# Designing a Minibinder Against a PepSY Domain Protein

## The target and its site

The target is a PepSY domain-containing protein from Bradyrhizobium; the chain used here may be only one domain of it. The binder is a minibinder of 92 residues.

Target sequence: MRRELDSFRAAQVTLSRAMAIAESLHAGSTTADVSFDGAAATPVYRVKTVQEDRVWRHTIDAATGAVMESEAASPLMTLDAEDRSNLIVLKTLRHRLSDAVRVAERTTSGKAISGGLTRERGRLNFVIVVLSGADLKQVILEPPGARRR

Starting binder sequence: RRVEVRAVLRAGGVEIRREEVDGDDVPSIVITRADGVVRHLEEAAEEAEDEEEVRRYLEIFARQMLRRHPRWLSPRERRRLRRLLRRLRRRR

A model of the two together, with the target as the first chain:
Amino acid sequence: MRRELDSFRAAQVTLSRAMAIAESLHAGSTTADVSFDGAAATPVYRVKTVQEDRVWRHTIDAATGAVMESEAASPLMTLDAEDRSNLIVLKTLRHRLSDAVRVAERTTSGKAISGGLTRERGRLNFVIVVLSGADLKQVILEPPGARRR
Amino acid sequence: RRVEVRAVLRAGGVEIRREEVDGDDVPSIVITRADGVVRHLEEAAEEAEDEEEVRRYLEIFARQMLRRHPRWLSPRERRRLRRLLRRLRRRR
Repeated sequence: MRRELDSFRAAQVTLSRAMAIAESLHAGSTTADVSFDGAAATPVYRVKTVQEDRVWRHTIDAATGAVMESEAASPLMTLDAEDRSNLIVLKTLRHRLSDAVRVAERTTSGKAISGGLTRERGRLNFVIVVLSGADLKQVILEPPGARRR
Repeated sequence: RRVEVRAVLRAGGVEIRREEVDGDDVPSIVITRADGVVRHLEEAAEEAEDEEEVRRYLEIFARQMLRRHPRWLSPRERRRLRRLLRRLRRRR
């Protein structure tokens, strides 16, 4: 735990920047999942982006922002039913995961180490884990204008 | 422009709060020290055994750590957290 946290604190690329880099690789794509991985020999961000019915996975150097690896697109249909459902809903939302990261970092005065989707009471939410000082903070954000039923 | 009102529970090494702002969405925040996260979640789950909402937030946190940060945990910590996750899902 401690070594991975120190690696994250030293990273020059933020989670938000990694998302922006990954999204730029395919016009119109949006991030569905992102995490810092400090266990690799070089610390990286692992980013999953979606566009139409395709899913991309990218590995981005946390020190330089270089795209180290991008996997070939996977069809949306190859995902399990929950993941497919979440990605379909994600595309209907007014706000992106990157917006949620910005809110979470502002609210906690910290730096986000991961972000993704979760279901809460049957509704899709963003879940952001933030490092703030010596604390981990999980922020769950309900997207503005999301369906309320 | 807004007022923050906390509904706060503290259990084990975990604090859970909700922020309310004038008519806007309210984030749910689970706070714990990064050092010893598995122990803090285990203690919180035990202290808040009958608090369904708290157990749900702890379940989500456990799931995020396992899914997105498994390498931050030792193999023993991962096993403990998986056990905790099964317990949280089973009961309520």

Structures and outcomes alike are computed: every gain, loss or tie below is an estimate, not a measurement.

The site centers on a target strand running from Leu136 to Glu142. The binder's third strand lies alongside it, with backbone hydrogen bonds from binder Ser28, Val30 and Thr32 to target Ile140, Gln138 and Leu136. The binder's second helix crosses the same sheet, where Tyr57, Ile60 and Phe61 meet Gln138 and its neighbors. Near the helix's end, binder Arg68 forms a salt bridge with target Asp33, and binder Trp72 rests on a greasy patch that includes target Leu5 and Ile113. The site thus mixes exposed strand backbone, nonpolar patches and acidic residues. The starting design is the first current lead, and each new design is compared with the lead of its moment.

## The Ala34 loop and its neighbors

The first design combines alanine 34 to tryptophan, arginine 68 to serine and histidine 69 to phenylalanine. It is expected to be a much weaker binder, so the starting design remains the current lead. In that lead, Ala34 sits in a loop against target Leu5 and Leu136, Arg68 pairs with Asp33, and His69 hydrogen-bonds to target Ser114. The model finds no reliable placement for the three new side chains. Serine is too short and has no charge to replace arginine's salt bridge, which may be part of the problem.

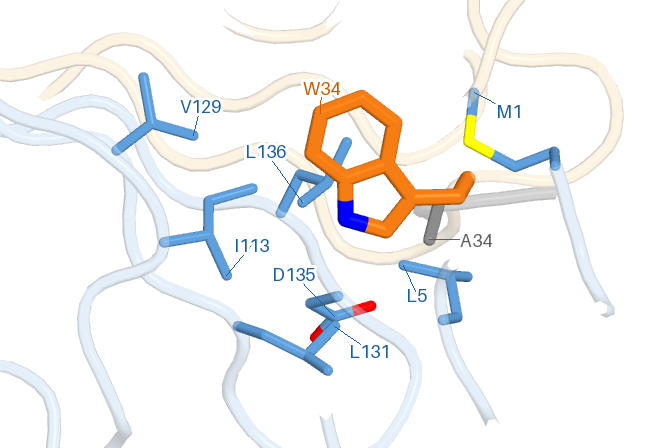
Close-up of alanine 34 to tryptophan, old side chain gray, new one orange and target residues blue, including Leu5, Ile113 and Leu136. Dashes in these pictures mark polar contacts in a single prediction; the description keeps to bonds found in a majority of the models.

The next design makes a single substitution in the binder's first helix, valine 37 to serine. It is predicted to bind far worse, and the lead stands. Val37 only grazes target Met1 and Leu136, while Ser37 has no lasting contact. The binder also shifts on the target, and strand contacts at Gln138 and Leu141 disappear. Losing a nonpolar side chain may matter here, but such slight contacts do not explain so large a drop.

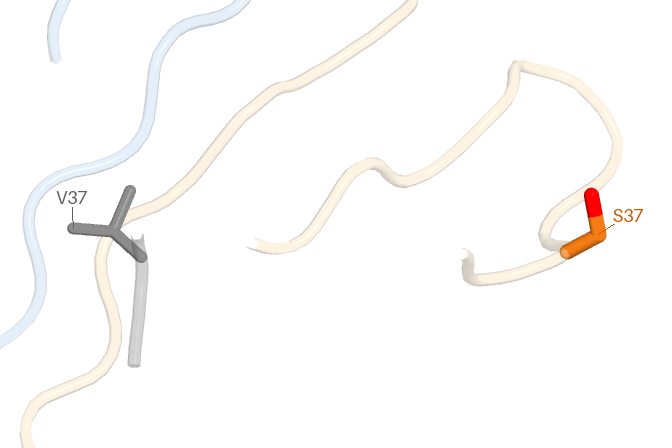
Close-up of valine 37 to serine, with no target residue near enough to be drawn.

Now take arginine 33 to aspartate, alanine 34 to glutamate and isoleucine 60 to leucine together. This design comes out far behind in the prediction and is set aside. Neither new acid holds a contact with the target, though Leu60 keeps Gln138 and Ile140 and adds Val127. The binder shifts again, losing the backbone bond between its Val30 and target Gln138. Placing negative charge near target Asp135 may contribute through repulsion.

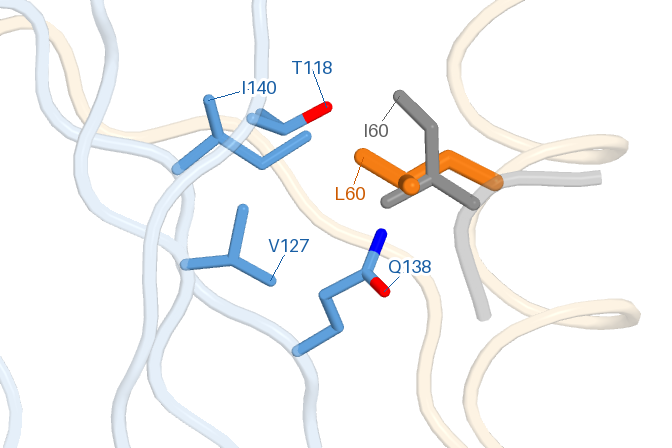
Close-up of isoleucine 60 to leucine, with target Thr118, Val127, Gln138 and Ile140.

## Strand 3 and the Arg68 region

Another design carries aspartate 25 to glycine, isoleucine 31 to alanine and tryptophan 72 to leucine. It is predicted to bind about as well as the current lead, which stays in place. Gly25 removes a negative charge near target Glu142. Ala31 keeps Lys137 but loses Asp135, and Leu72 keeps Glu4 and Leu5 but gives up Met1 and Ile113. Relief from like charges may offset the lost contact area.

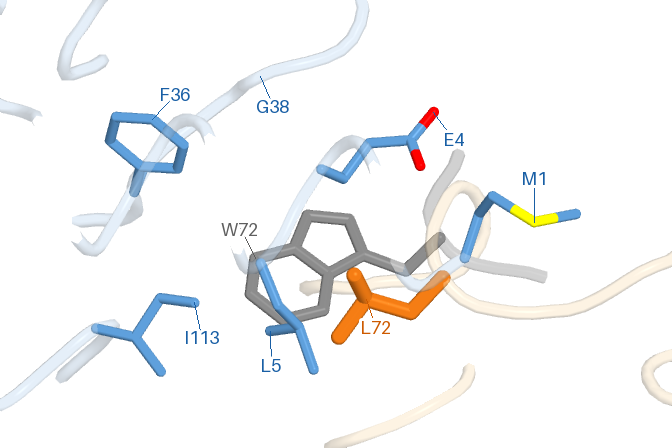
Close-up of tryptophan 72 to leucine, with target Met1, Glu4, Leu5, Phe36, Gly38 and Ile113.

Consider isoleucine 29 to valine, alanine 34 to isoleucine and arginine 68 to tryptophan. The prediction is a near tie, and the lead is unchanged. Val29 still meets target Val139, and Ile34 reaches more nonpolar surface, including Leu131. Trp68 gives up the salt bridge but keeps a hydrogen bond to Asp33 and spreads over Ser114, Gly115, Val127 and Val129. That broad aromatic contact may compensate for the lost charge pairing.

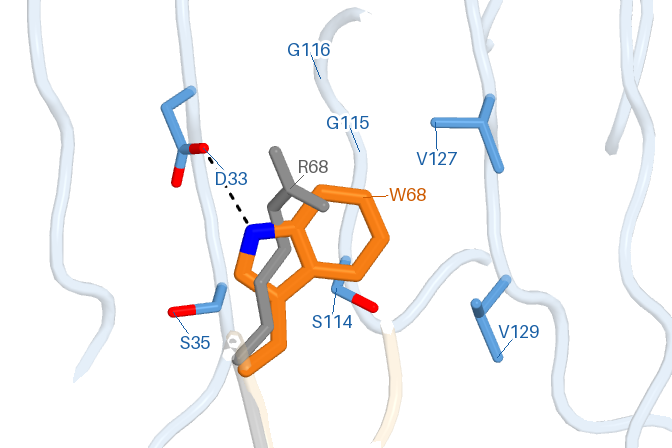
Close-up of arginine 68 to tryptophan, with target Asp33, Ser35, Ser114, Gly115, Gly116, Val127 and Val129.

A further design brings isoleucine 31 to leucine, glutamate 53 to leucine and arginine 68 to asparagine. It is expected to be a far weaker binder, and it is not carried forward. Leu31 keeps Lys137 but leaves Asp135; residue 53 has no steady contact before or after. Asn68 still touches Ser35 and Ser114, yet the salt bridge to Asp33 is gone and no hydrogen bond appears in its place. That unreplaced polar link may be costly, though the substitutions are not tested separately.

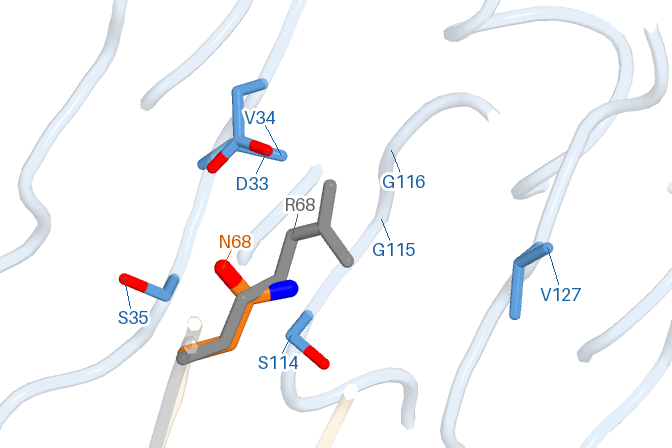
Close-up of arginine 68 to asparagine, with target Asp33, Val34, Ser35, Ser114, Gly115, Gly116 and Val127.

Glutamate 19 to arginine, arginine 68 to glutamine and arginine 71 to glutamine come next. This design comes out level with the lead, which is kept. Arg19 loses a faint contact with target Thr107, and Gln71 stays against Ala39. Gln68 has no charge, but its side chain hydrogen-bonds to Asp33 and Ser114 and to the backbone of Val34 and Gly115. These bonds may stand in for the salt bridge, even as Phe61 and Met65 lose Leu136.

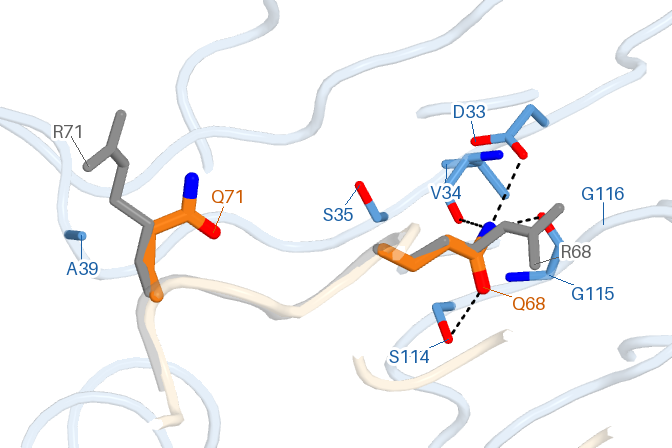
Close-up of arginine 68 to glutamine and arginine 71 to glutamine, with target Asp33, Val34, Ser35, Ala39, Ser114, Gly115 and Gly116.

One design changes only the middle of the binder's strand, valine 30 to phenylalanine. It is predicted to bind neither better nor worse, so the starting design is still the lead. The backbone bond with target Gln138 survives, and the larger ring now rests on that residue's side chain. Elsewhere, Met65 loses Leu136 while Arg71 gains a salt bridge with Asp37. The added contact may simply be balanced by the loss.

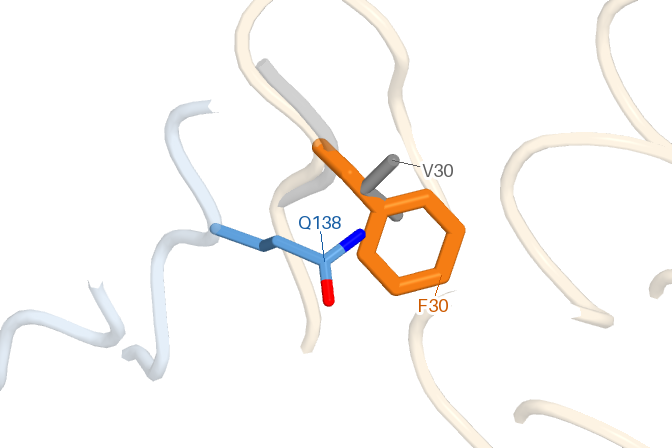
Close-up of valine 30 to phenylalanine, with target Gln138.

## From the strand's end to helix 2

Here the set is arginine 33 to lysine, alanine 34 to glutamine and valine 37 to isoleucine. The design is predicted to bind far worse, leaving the lead untouched. Gln34 reaches Met1, Leu5 and the backbone of Ala134, and Ile37 rests on Met1, but Lys33 holds nothing steadily. The binder shifts, and its strand loses contacts with Asp135, Gln138 and Leu141. Lysine preserves the positive charge at position 33, so charge alone cannot explain this result.

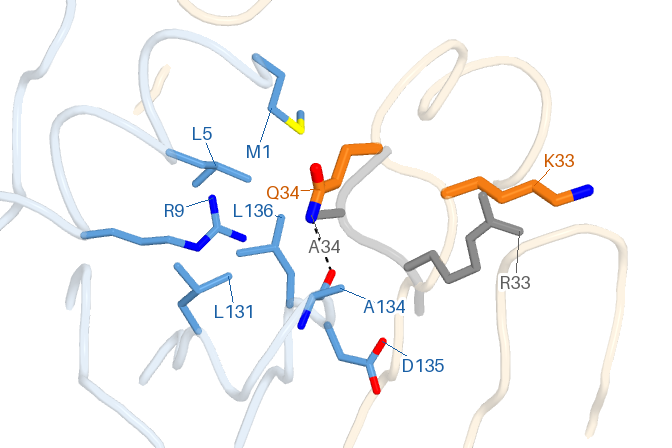
Close-up of alanine 34 to glutamine and arginine 33 to lysine, with target Met1, Leu5, Arg9, Leu131, Ala134, Asp135 and Leu136.

Next are glutamate 19 to serine, arginine 33 to phenylalanine and arginine 56 to tryptophan. This design falls far behind in the prediction and is dropped. In the lead, Arg56 lies on helix 2 against target Glu120, with target Arg121 nearby. None of the three new residues is placed reliably. Tryptophan cannot offer Glu120 a positive charge, which may hurt, but without a dependable pose the contacts settle little.

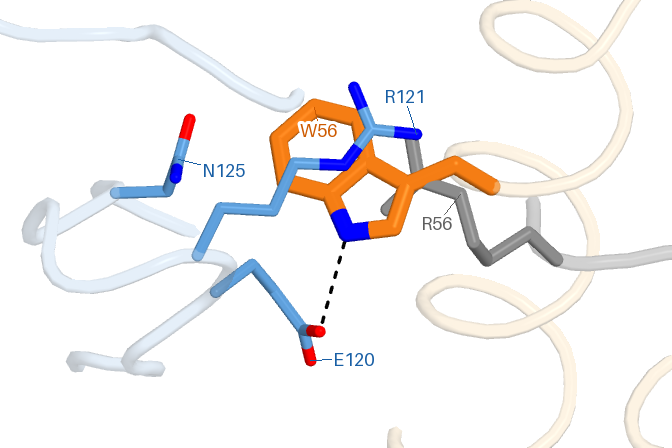
Close-up of arginine 56 to tryptophan, with target Glu120, Arg121 and Asn125.

Back on the strand, a single substitution turns proline 27 to valine. This design is expected to be a stronger binder and becomes the current lead. Val27 keeps the nonpolar contact with target Leu141. Its neighbor Val26 gains a backbone hydrogen bond with Glu142, and Ile29 now meets Thr108. Valine suits a strand better than proline, whose ring restricts the backbone, so the improved pairing is a plausible source of the gain.

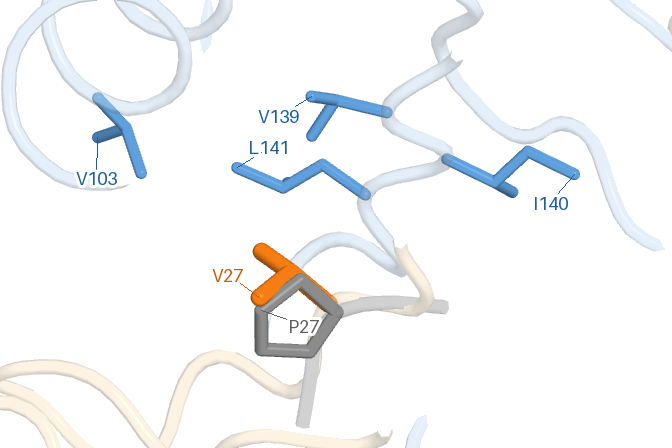
Close-up of proline 27 to valine, with target Val103, Val139, Ile140 and Leu141.

With Val27 in place, a design adds arginine 33 to threonine, alanine 34 to methionine and tryptophan 72 to histidine. It is predicted to be a much weaker binder, and the Val27 design remains the lead. Met34 only skims Asp135, and the backbone bond between residue 34 and Ala134 is lost. His72 retains Leu5 but not Met1, Glu4 or Ile113. Histidine is smaller and more polar than tryptophan, a likely handicap on this largely nonpolar patch.

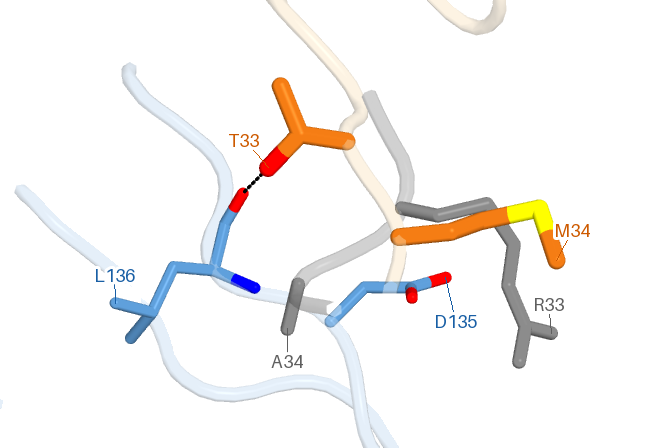
Close-up of alanine 34 to methionine and arginine 33 to threonine, with target Asp135 and Leu136.

Valine 21 to alanine, valine 37 to isoleucine and phenylalanine 61 to leucine form another set. The design comes out far behind the lead and goes no further. Ala21 no longer reaches target Val103, while Ile37 keeps the same faint touch as valine. Leu61 stays on Gln138 but loses Leu136 and its own backbone bond to Gln138. Smaller side chains at 21 and 61 may leave nonpolar surface less well covered.

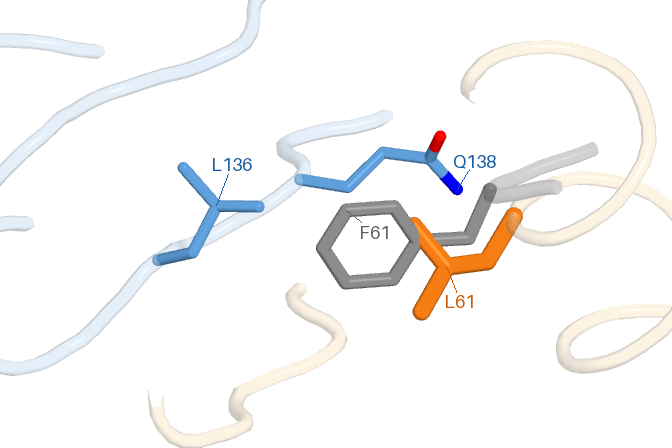
Close-up of phenylalanine 61 to leucine, with target Leu136 and Gln138.

## The strand, its leading loop and Trp72

The next set is serine 28 to aspartate, isoleucine 31 to threonine and arginine 71 to serine. It is predicted to bind better than the Val27 design and takes over as the lead. Asp28 preserves the backbone bond with Ile140, and Thr31 preserves contact with Asp135 and Lys137. Ser71 trades a salt bridge with Asp37 for a hydrogen bond to Glu4, while Trp72 gains Leu136. Threonine is polar and at home in strands, which may suit these charged neighbors, but the gain belongs to the set.

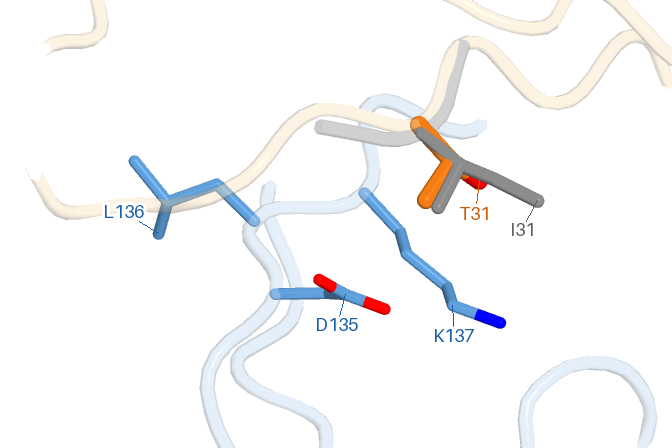
Close-up of isoleucine 31 to threonine, with target Asp135, Leu136 and Lys137.

In the loop leading into the strand, one design changes aspartate 24 to tryptophan alone. The prediction puts it level with the lead, so it is not adopted. Asp24 has no steady contact, whereas Trp24 covers His95, Asp99, Ala100, Val103, Phe126, Leu141, Glu142 and Pro143. Binder Asp25 also gains a backbone bond with Glu142, though their like charges sit close. That repulsion may temper the benefit; the contacts alone do not explain the tie.

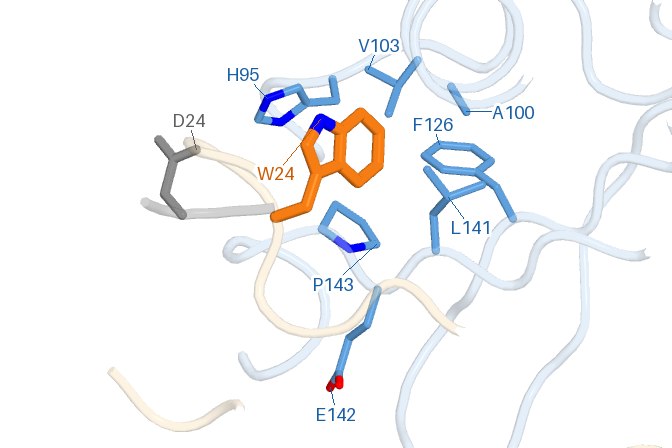
Close-up of aspartate 24 to tryptophan, with target His95, Ala100, Val103, Phe126, Leu141, Glu142 and Pro143.

The same aspartate 24 to tryptophan returns with valine 26 to serine and isoleucine 60 to lysine. This design comes out ahead in the prediction and becomes the new lead. Trp24 makes the same broad contact, and Ser26 forms a backbone bond with Glu142. Lys60 leaves Gln138 and Ile140 but stays beside Glu120, where opposite charges may help. Since Trp24 alone is neutral, the gain seems to need at least one of its partners, and which one is unresolved.

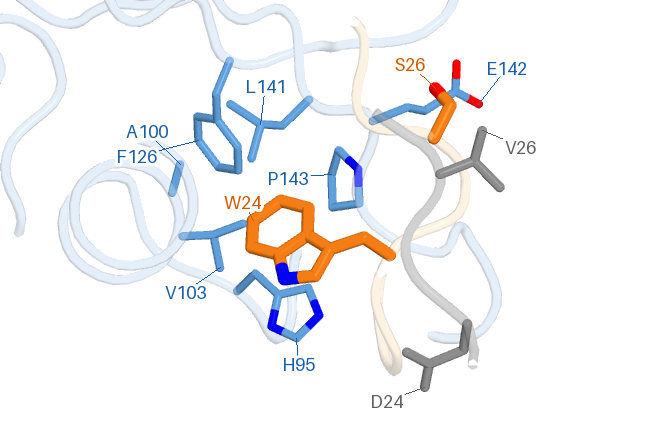
Close-up of aspartate 24 to tryptophan and valine 26 to serine, with target His95, Ala100, Val103, Phe126, Leu141, Glu142 and Pro143.

From there, a design tries serine 26 to arginine, phenylalanine 61 to histidine and tryptophan 72 to alanine. It is predicted to bind worse, and the lead holds. Arg26 keeps the backbone bond with Glu142 but sits near target Arg121, a like charge. His61 stays on Gln138 without its backbone bond, and Ala72 touches only Glu4, leaving Leu5, Ile113, Val129 and Leu136. Alanine's small size probably uncovers much of that patch, though the three effects cannot be separated.

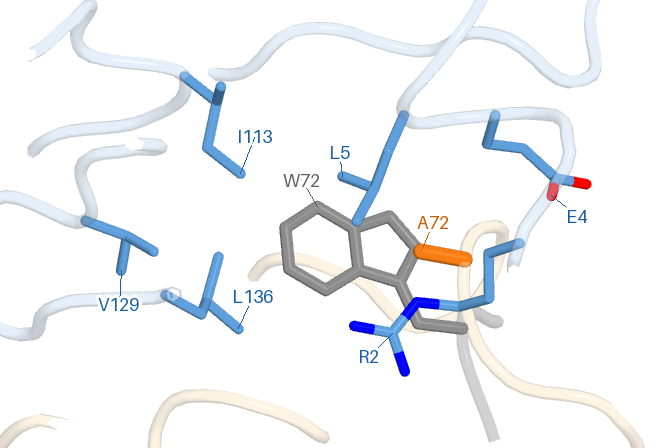
Close-up of tryptophan 72 to alanine, with target Arg2, Glu4, Leu5, Ile113, Val129 and Leu136.

Another design joins glutamate 19 to aspartate, glycine 23 to proline and leucine 73 to isoleucine. It comes out even with the lead, which is retained. Asp19 gains only a passing touch on Thr107, and residue 73 contacts nothing steadily in either form. Pro23 loses the backbone bond that Gly23 makes to His95 but rests against target Pro144. That nonpolar contact may make up for the missing bond.

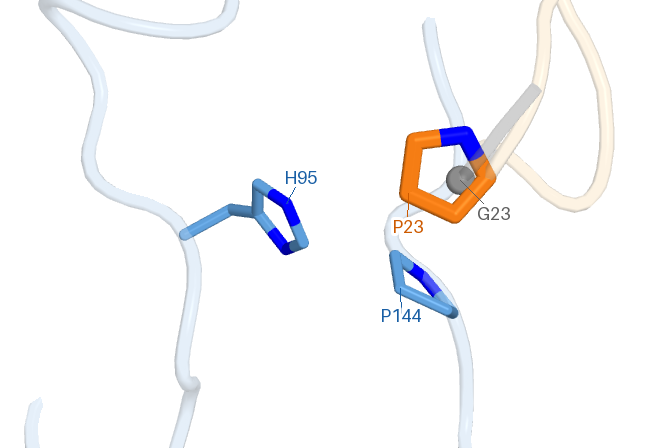
Close-up of glycine 23 to proline, with target His95 and Pro144.

The overall best is therefore the design that introduces Trp24, Ser26 and Lys60 on top of Val27, Asp28, Thr31 and Ser71. It is predicted to bind far better than the starting design.

Best binder sequence: RRVEVRAVLRAGGVEIRREEVDGWDSVDIVTTRADGVVRHLEEAAEEAEDEEEVRRYLEKFARQMLRRHPSWLSPRERRRLRRLLRRLRRRR

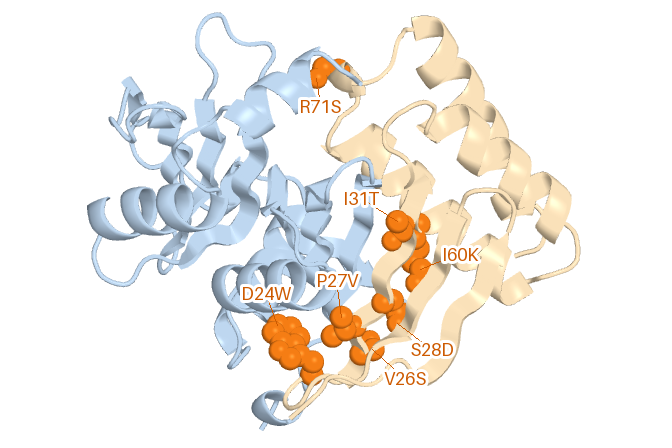
The whole final complex, target pale blue and binder pale orange, with side chains that differ from the start as orange spheres.

## What this target wants from a binder

The predictions favor a strand that pairs cleanly with target residues Leu136 to Glu142. Binder positions 25 to 32 carry this pairing, and position 27 gives the clearest lesson: valine, tested alone, improves on proline. Position 29 suits a nonpolar, strand-friendly residue, and position 30 accepts valine or phenylalanine. Threonine at 31 belongs to a successful set, so its own value is uncertain.

Ahead of the strand, a large aromatic at 24 covers a broad pocket around target Val103 and Phe126, but it pays off only in company. On helix 2, lysine at 60 is a reasonable partner for target Glu120, again with shared credit. Position 68 needs a side chain that keeps a polar link to target Asp33: arginine, glutamine and tryptophan all appear in designs that hold level or better, while serine and asparagine appear only in large losses. Position 72 favors a sizable nonpolar side chain over target Leu5; tryptophan serves best in the lead, leucine is tolerated in one set, and histidine and alanine occur in weaker ones.

The predictions also advise caution around the turn. Every set that changes Arg33 loses heavily, as do most that change Ala34, although isoleucine at 34 appears in a tie. Valine 37 should not become serine, even though its visible contacts are slight. Phe61 is best left alone, since both sets that alter it fall behind. Finally, avoid adding positive charge beside target Arg121 or negative charge beside target Asp135, and do not count on contact area alone.